Scientist: The target is a YdhG-like domain-containing protein from Chloroflexota: MTAIDDYLTTVEPSKRKELDRIRALAKQTVPDAEEAIVYGMPTLKYRNKPLLGFAARKNHIGIYPYSGQVIETLQDQLQDYSSSKGAIRIPLDRPISEEMLQQIIHLRLLQITHS

The starting design is a nanobody, numbered sequentially rather than by an antibody scheme: QVQLVESGGGLVQPGGSLRLSCAASGSTSGDYITGWYRQAPGKQRELVAHITSGGYTLYADSVKGRFTISRDNAKNTVYLQMNSLKPEDTAVYYCNERRYVLPRGSGLLYLVSSSWGQGTQVTVSS

Computed backbone of the complex, before any changes:
């Protein structure tokens, strides 16, 4: 019934399952987060700022904290994943742990709630 | 400089409860994450729980449903309520605070300090 639900109908089942898991964990972490599509991908927003993007890619799940600084801050903990300036690439056979996802979200929340 | 003092450790029987306190002296304004870690003999230090300055919490799977982290801003103190204690919870418990800055609204997030307390022993023995 949401725009994220519509996006997920276009995603193959194994990736859809992982995106649904990420969506559920993120909403448990930040219950007030709002669902949106930003730059064509599922995104949770908090206080009208993007909190976390998560999208199917050809060979992985993309995690997008909308902040290269969050990725840099956690780079030691993210050593086993490929990452770039704004993205973390999660292989389908090694899904992101709840603990790691929450650490990403909590750092992004510090940015959003600052000021 | 923030100094952290843990208290509340002790000897307790399995199934018992303890409340650990981490009192911070110095400024507690701004952006930070306070966490409880534990280290059993011969093992690496592991995260138990943390709470952000905004009140968001995270728990290790091994303690979910048994431990609760909370903050009293008036006392600058973070608590770890430990219920249904098991022998495997035996460890030295450490408080940690990581502080961050976002200079001049740049959107940049810098870790500026990481402070540890001295530790408090928790022993769960039948």
């Amino acid at each position: 019934m949401t725009a994220i639900d519509d996006y997920l109908t276009t995603v193959e089942p194994s990736k859809r399952k992982e995106l649904d898991r990420i969506r559920a964990l993120a909403k448990q972490t930040v219950p007030d987060a709002e669902e949106a599509i930003v730059y064509g991908m599922p995104t949770l927003k908090y206080r009208n700022k993007p909190l976390l993007g998560f999208a199917a890619r050809k060979n992985h799940i993309g995690i997008y904290p909308y902040s290269g600084q969050v990725i840099e801050t956690l780079q030691d903990q993210l050593q086993d994943y490929s990452s770039s300036k704004g993205a973390i690439r999660i292989p389908l056979d090694r899904p992101i742990s709840e603990e790691m996802l929450q650490q990403i979200i909590h750092l992004r929340l510090l940015q959003i709630t600052h000021s | 400089q923030v100094q952290l003092v843990e208290s509340g450790g002790g000897l307790v029987q399995p199934g018992g409860s303890l409340r650990l306190s981490c009192a911070a002296s110095g400024s507690t304004s701004g952006d930070y994450i306070t966490g409880w870690y534990r280290q059993a003999p011969g093992k690496q230090r592991e995260l138990v729980a943390h709470i952000t300055s905004g009140g968001y919490t995270l728990y290790a799977d091994s303690v979910k449903g048994r431990f609760t982290i909370s903050r009293d801003n008036a006392k600058n103190t973070v608590y770890l309520q430990m219920n249904s204690l098991k022998p495997e919870d035996t460890a030295v418990y450490y408080c940690n605070e990581r502080r961050y800055v976002l200079p001049r609204g740049s959107g940049l997030l810098y870790l500026v300090s990481s402070s540890w307390g001295q530790g408090t022993q928790v022993t769960v023995s039948s």

How does it sit?

Colleague: Mostly against the target helix running from E98 to H114. The binder's I33 and Y100 rest on target L107 and L110, its CDR2 gathers around target H106, and its CDR3 reaches target Q69, Q111 and H114. All structures and outcomes here are computed, not measured, so real binding may differ.

Scientist: What does Y56F do? In CDR2, Y56 hydrogen-bonds to target Y46 and lies against target H106 and L109.

Colleague: The modelled interface improves, and this mutant becomes the working design. F56 touches the same residues, now packing against Y46. This largely nonpolar patch probably needs the ring more than the hydroxyl.

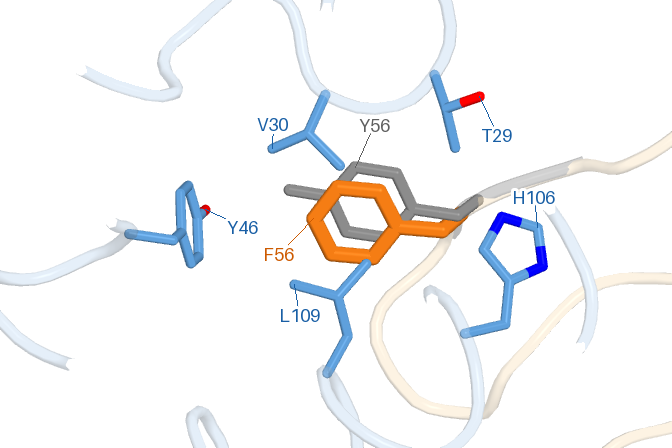
Y56F beside target Y46, H106 and L109, with the old side chain gray, the new one orange and target residues blue. Each close-up shows one of several predicted models, with close polar atoms joined by dashes; the text counts only contacts that most of the models share.

Scientist: And L58V/L109F? The binder's L58 in CDR2 touches target Q102, Q103 and H106, and its L109 in CDR3 touches target T73 and Q111.

Colleague: That comes out far behind in the prediction, with no reliable placement of the binder. Valine may reach too little or phenylalanine may crowd its site, but the two effects can't be separated.

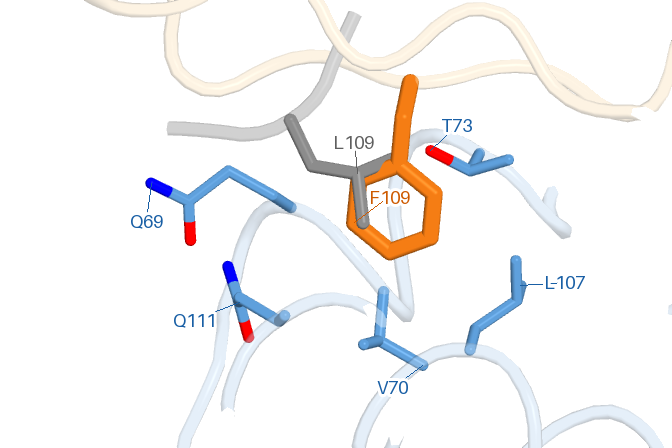
L109F near target Q69, T73, L107 and Q111.

Scientist: What about L108Y/L109A in CDR3? Binder L108 rests on target Q69, and its neighbour again on T73 and Q111.

Colleague: The modelled interface deteriorates sharply, and the pose becomes uncertain. Alanine could leave a gap where leucine sat, though the bulky tyrosine may also contribute.

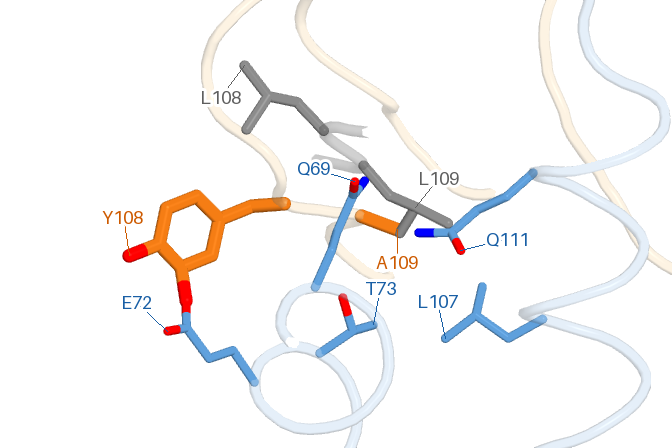
L108Y/L109A near target Q69, T73, L107 and Q111.

Scientist: V101Y changes a CDR3 residue with no consistent target contact. What happens?

Colleague: It comes out ahead in the prediction and joins the working design. The tyrosine makes no lasting contact either, so contacts don't explain the gain. It might influence the loop's shape.

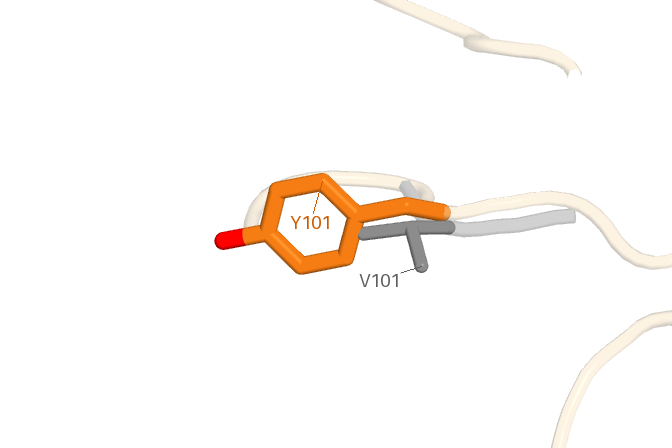
V101Y, with no target residue close enough to draw.

Scientist: How about Y110E, where the CDR3 tyrosine only grazes target Q69?

Colleague: The modelled interface deteriorates badly. Glutamate holds no contact with the target, but losing such a faint touch hardly accounts for the drop. Perhaps the ring supports the loop, or the charge is unwelcome.

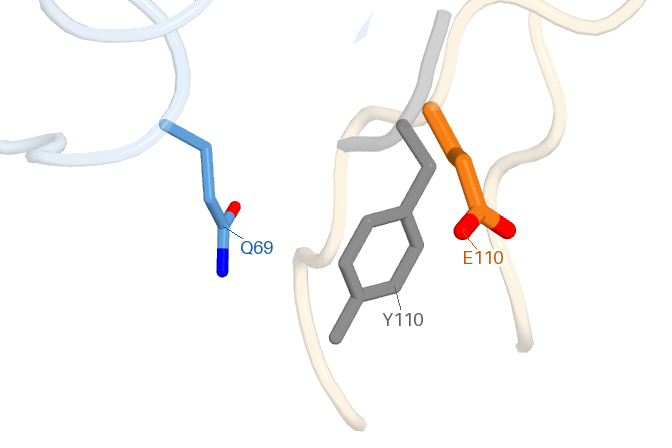
Y110E near target Q69.

Scientist: In CDR1, I33 now leans on target L110. What does I33D do?

Colleague: It falls far behind in the prediction, and the binder has no dependable pose. A likely reason is that burying a carboxylate against leucine strips away its water without offering a polar partner.

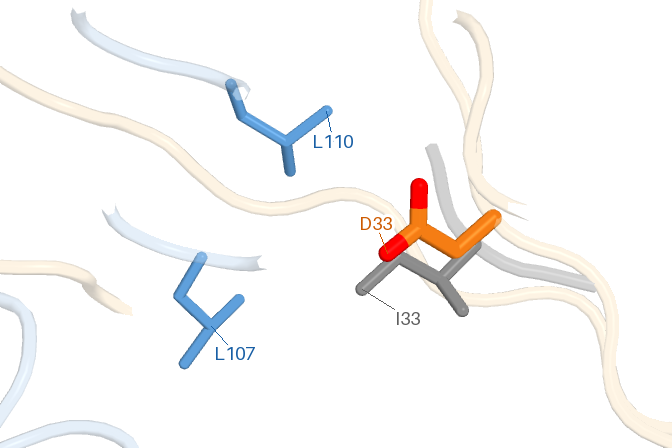
I33D, laid onto the earlier design's pose, beside target L107 and L110.

Scientist: Take G54A/R98Q. G54 in CDR2 has no regular contact, and R98 in CDR3 just brushes target Q77.

Colleague: The modelled interface improves, so both edits enter the working design. A54 lightly touches target T113, Q98 has no consistent partner, and binder L109 loses its packing on target T73. The added methyl or the removed charge could help, but these contacts don't settle which.

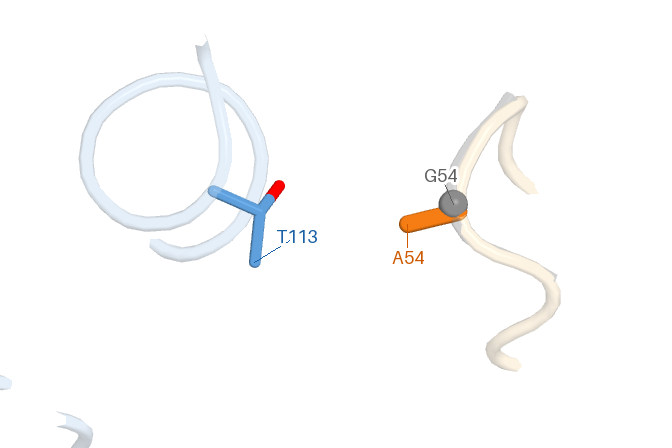
G54A beside target T113.

Scientist: And L58Y/L111K? Binder L58 currently lies against target Q102 and Q103, while L111 in CDR3 has no steady partner.

Colleague: This mutant comes out ahead in the prediction, and both edits are kept. Y58 spans target L25, Q28, E98 and Q102 and hydrogen-bonds to E98, while K111 skims target T73 and Q77. Binder Y37 gains contact with target E99, though binder K64 loses its salt bridge to E98. The ring bridging two helices is a plausible cause, but this pair alone can't establish that.

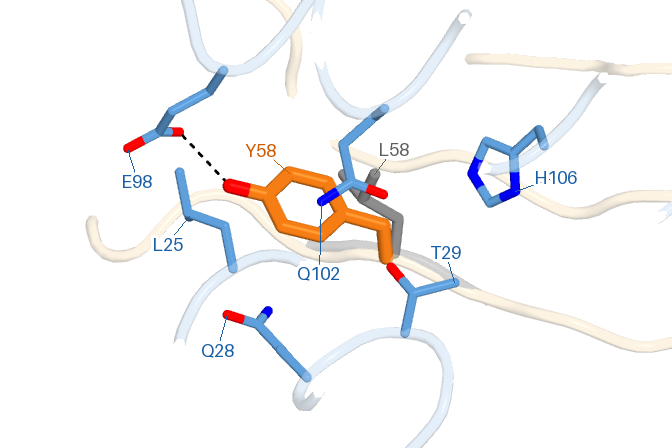
L58Y, with the old binder laid onto the new pose, among target L25, Q28, E98 and Q102.

Scientist: Y59 in CDR2 hydrogen-bonds to target Q28 through its backbone. How does Y59H fare?

Colleague: It comes out about level, so the working design keeps tyrosine. Histidine makes the same bond, as one might expect when the main chain supplies it.

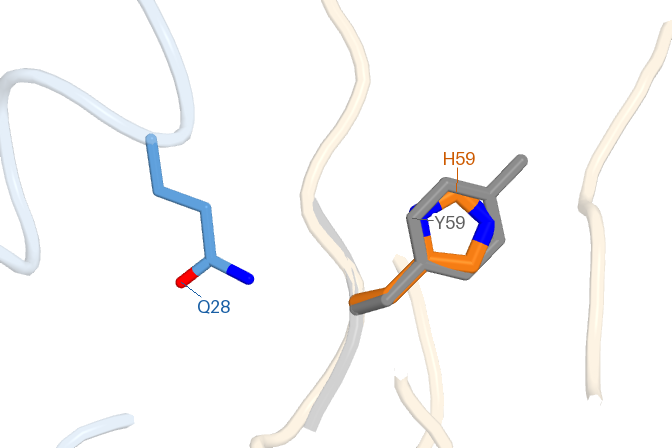
Y59H beside target Q28.

Scientist: What of L109H? That binder leucine now packs against target T73, L107 and Q111, with a backbone hydrogen bond to Q69.

Colleague: The modelled interface deteriorates severely, leaving no trustworthy pose. With only this position changed, the inference is clearer: a flat, polar ring seems a poor substitute for a branched hydrocarbon here.

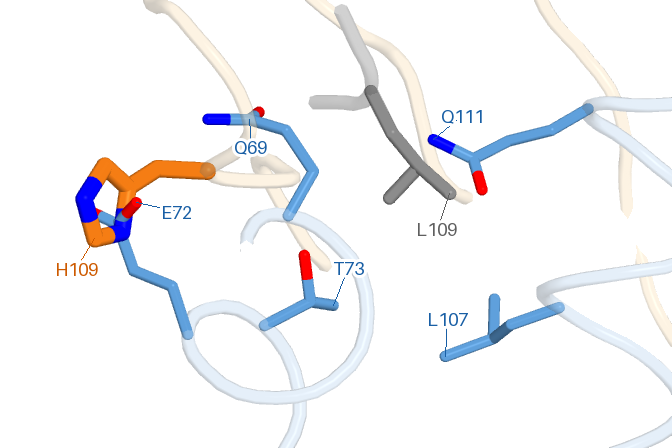
L109H, laid onto the earlier design's pose, near target Q69, T73, L107 and Q111.

Scientist: And T57S/Y59N in CDR2? T57 lightly touches target Q28 and T29, and Y59 has its backbone bond to Q28.

Colleague: The prediction hardly moves, and neither edit is kept. S57 stays peripheral and N59 merely brushes Q28. Binder D61 and Y100 gain hydrogen bonds to target E98 and Q103, while binder H50 loses its bond to target H106, so gains and losses may cancel.

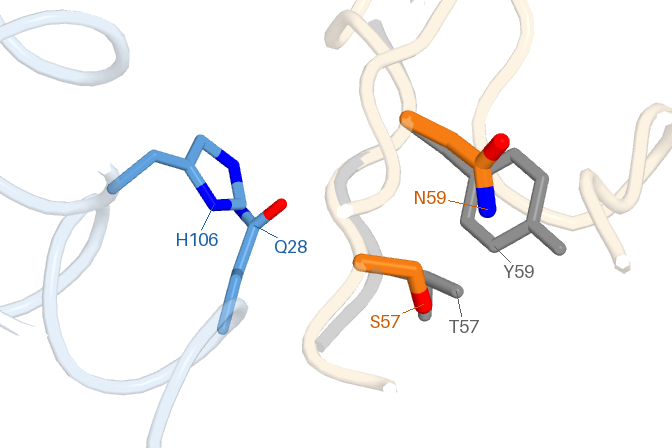
T57S/Y59N near target Q28 and H106.

Scientist: T52 in CDR2 sits against target H106. What does T52N do?

Colleague: The modelled interface improves, and the working design takes the edit. N52 hydrogen-bonds to the backbone of H106 and packs on both H106 and target L110. Its amide apparently reaches a partner that threonine doesn't, which may outweigh losses elsewhere, including binder H50's bond to H106.

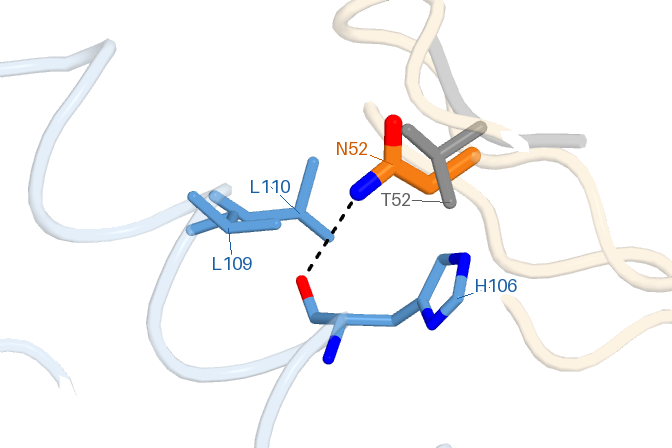
T52N beside target H106, L109 and L110.

Scientist: How about L109V, at the binder leucine that meets target Q69, T73, L107 and Q111?

Colleague: It comes out roughly even, and leucine stays. Valine keeps those partners, adding a backbone bond to T73 and packing on Q69. The site seems to accept a medium, branched aliphatic residue, which fits the setbacks with histidine and with the pairs containing alanine or phenylalanine.

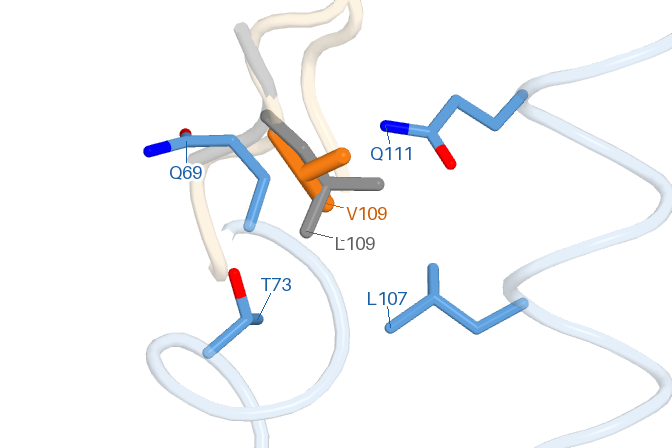
L109V among target Q69, T73, L107 and Q111.

Scientist: Y58L restores the original residue where tyrosine contacts target L25, Q28, E98 and Q102. What follows?

Colleague: It comes out well behind in the prediction, by a large margin. Leucine keeps Q28 and Q102 but loses L25 and E98, and binder N52 shifts its hydrogen bond off the H106 backbone. This single edit shows that the tyrosine matters in the working design, probably through its broader reach.

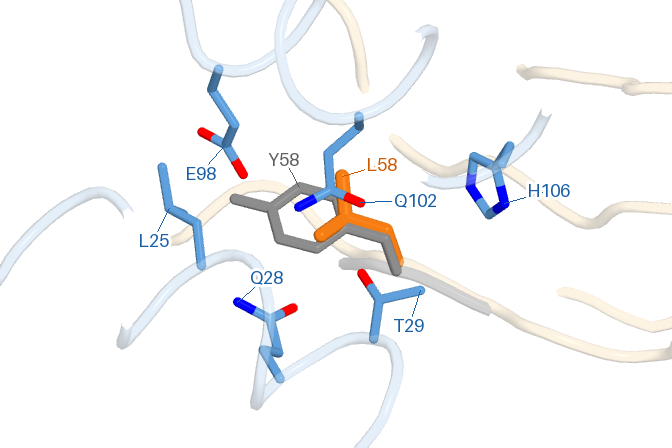
Y58L among target L25, Q28, E98 and Q102.

Scientist: And S53T/Y100T? S53 in CDR2 grazes target L110, and Y100 in CDR3 lies across target T73 and L107.

Colleague: The modelled interface deteriorates greatly. T53 still only grazes L110, while T100 keeps L107 but loses T73. The bonds from binder N52 to the H106 backbone and from binder Y59 to target Q28 also go. Losing the large ring is the likelier cause, though neither edit appears alone.

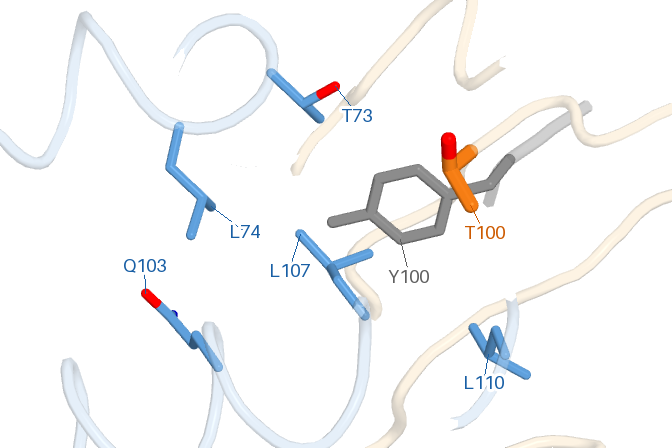
Y100T near target T73, L107 and L110.

Scientist: What about F56S? The binder's ring now nestles against target V30, Y46 and L109.

Colleague: It comes out behind in the prediction. Serine makes only glancing contact with target T29, H106 and L109, and binder N52 again loses its bond to the H106 backbone. A small polar side chain presumably leaves bare a patch that an aromatic ring covers.

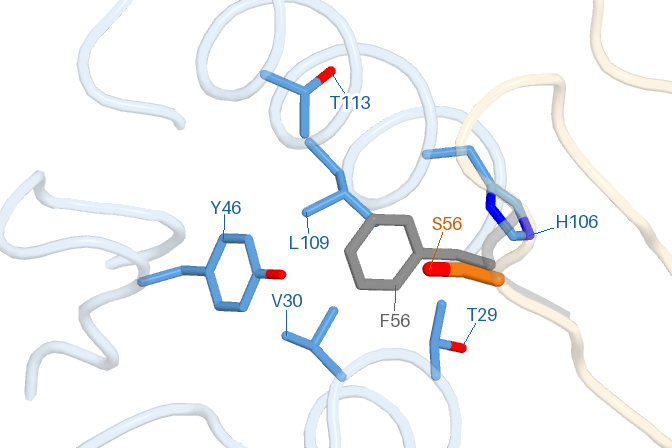
F56S near target V30, Y46, H106 and L109.

Scientist: Binder K111 just skims target T73 and Q77. Does K111Q change anything?

Colleague: The modelled interface holds about steady, so lysine remains. Glutamine skims the same residues while nearby CDR3 contacts reshuffle. The positive charge looks unnecessary.

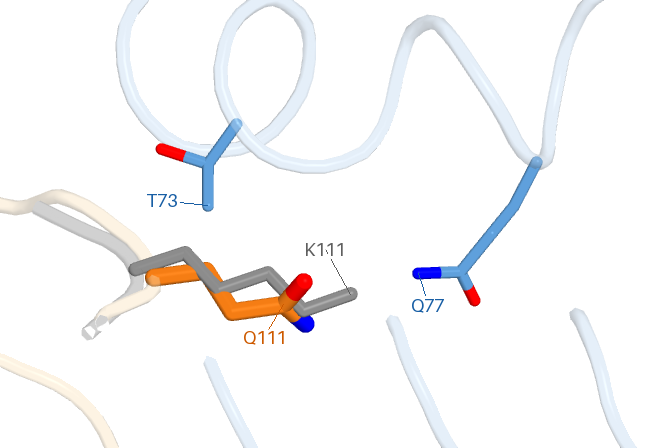
K111Q near target T73 and Q77.

Scientist: And Y58F/L108Q? Binder Y58 packs on target L25, Q28, E98 and Q102 and hydrogen-bonds to E98, while L108 now scarcely meets target Q69.

Colleague: It comes out about level, and the working design is unchanged. F58 keeps the packing without the hydrogen bond, and Q108 remains marginal. Unless the edits offset each other, the ring matters more than its hydroxyl.

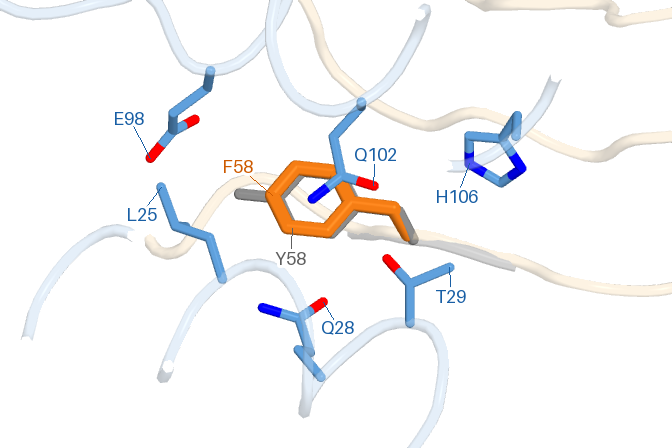
Y58F among target L25, Q28, E98 and Q102.

Scientist: Which design is best overall?

Colleague: The one carrying T52N/G54A/Y56F/L58Y/R98Q/V101Y/L111K. It comes out far ahead of the start in the prediction, with a confidently modelled interface: QVQLVESGGGLVQPGGSLRLSCAASGSTSGDYITGWYRQAPGKQRELVAHINSAGFTYYADSVKGRFTISRDNAKNTVYLQMNSLKPEDTAVYYCNEQRYYLPRGSGLLYKVSSSWGQGTQVTVSS

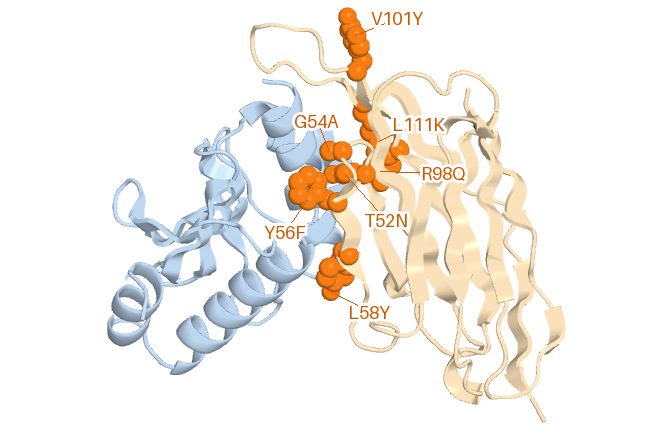
The final complex, with the target pale blue, the binder pale orange and side chains that differ from the start as orange spheres.

Scientist: So what does this target want from a binder?

Colleague: The predictions favor nonpolar cover along and beside its H106 helix. That means phenylalanine at binder position 56 against target V30, Y46 and L109, and an aromatic ring at 58 reaching target L25, Q28, E98 and Q102. They favor asparagine at 52 for the target's H106 backbone, isoleucine at 33 near target H106 and L107, and leucine or valine at 109 against target T73, L107 and Q111. Tyrosine at 100 probably matters too, and tyrosines at 101 and 110 are favored for reasons the contacts don't reveal. Binder positions 57, 59 and 111 tolerate some variation.

They argue against acidic residues at binder positions 33 and 110, histidine at 109, and replacing the rings at 56 or 58 with smaller side chains. On this modelled surface, keeping those rings in place seems to count for more than the hydrogen bonds their hydroxyls can make.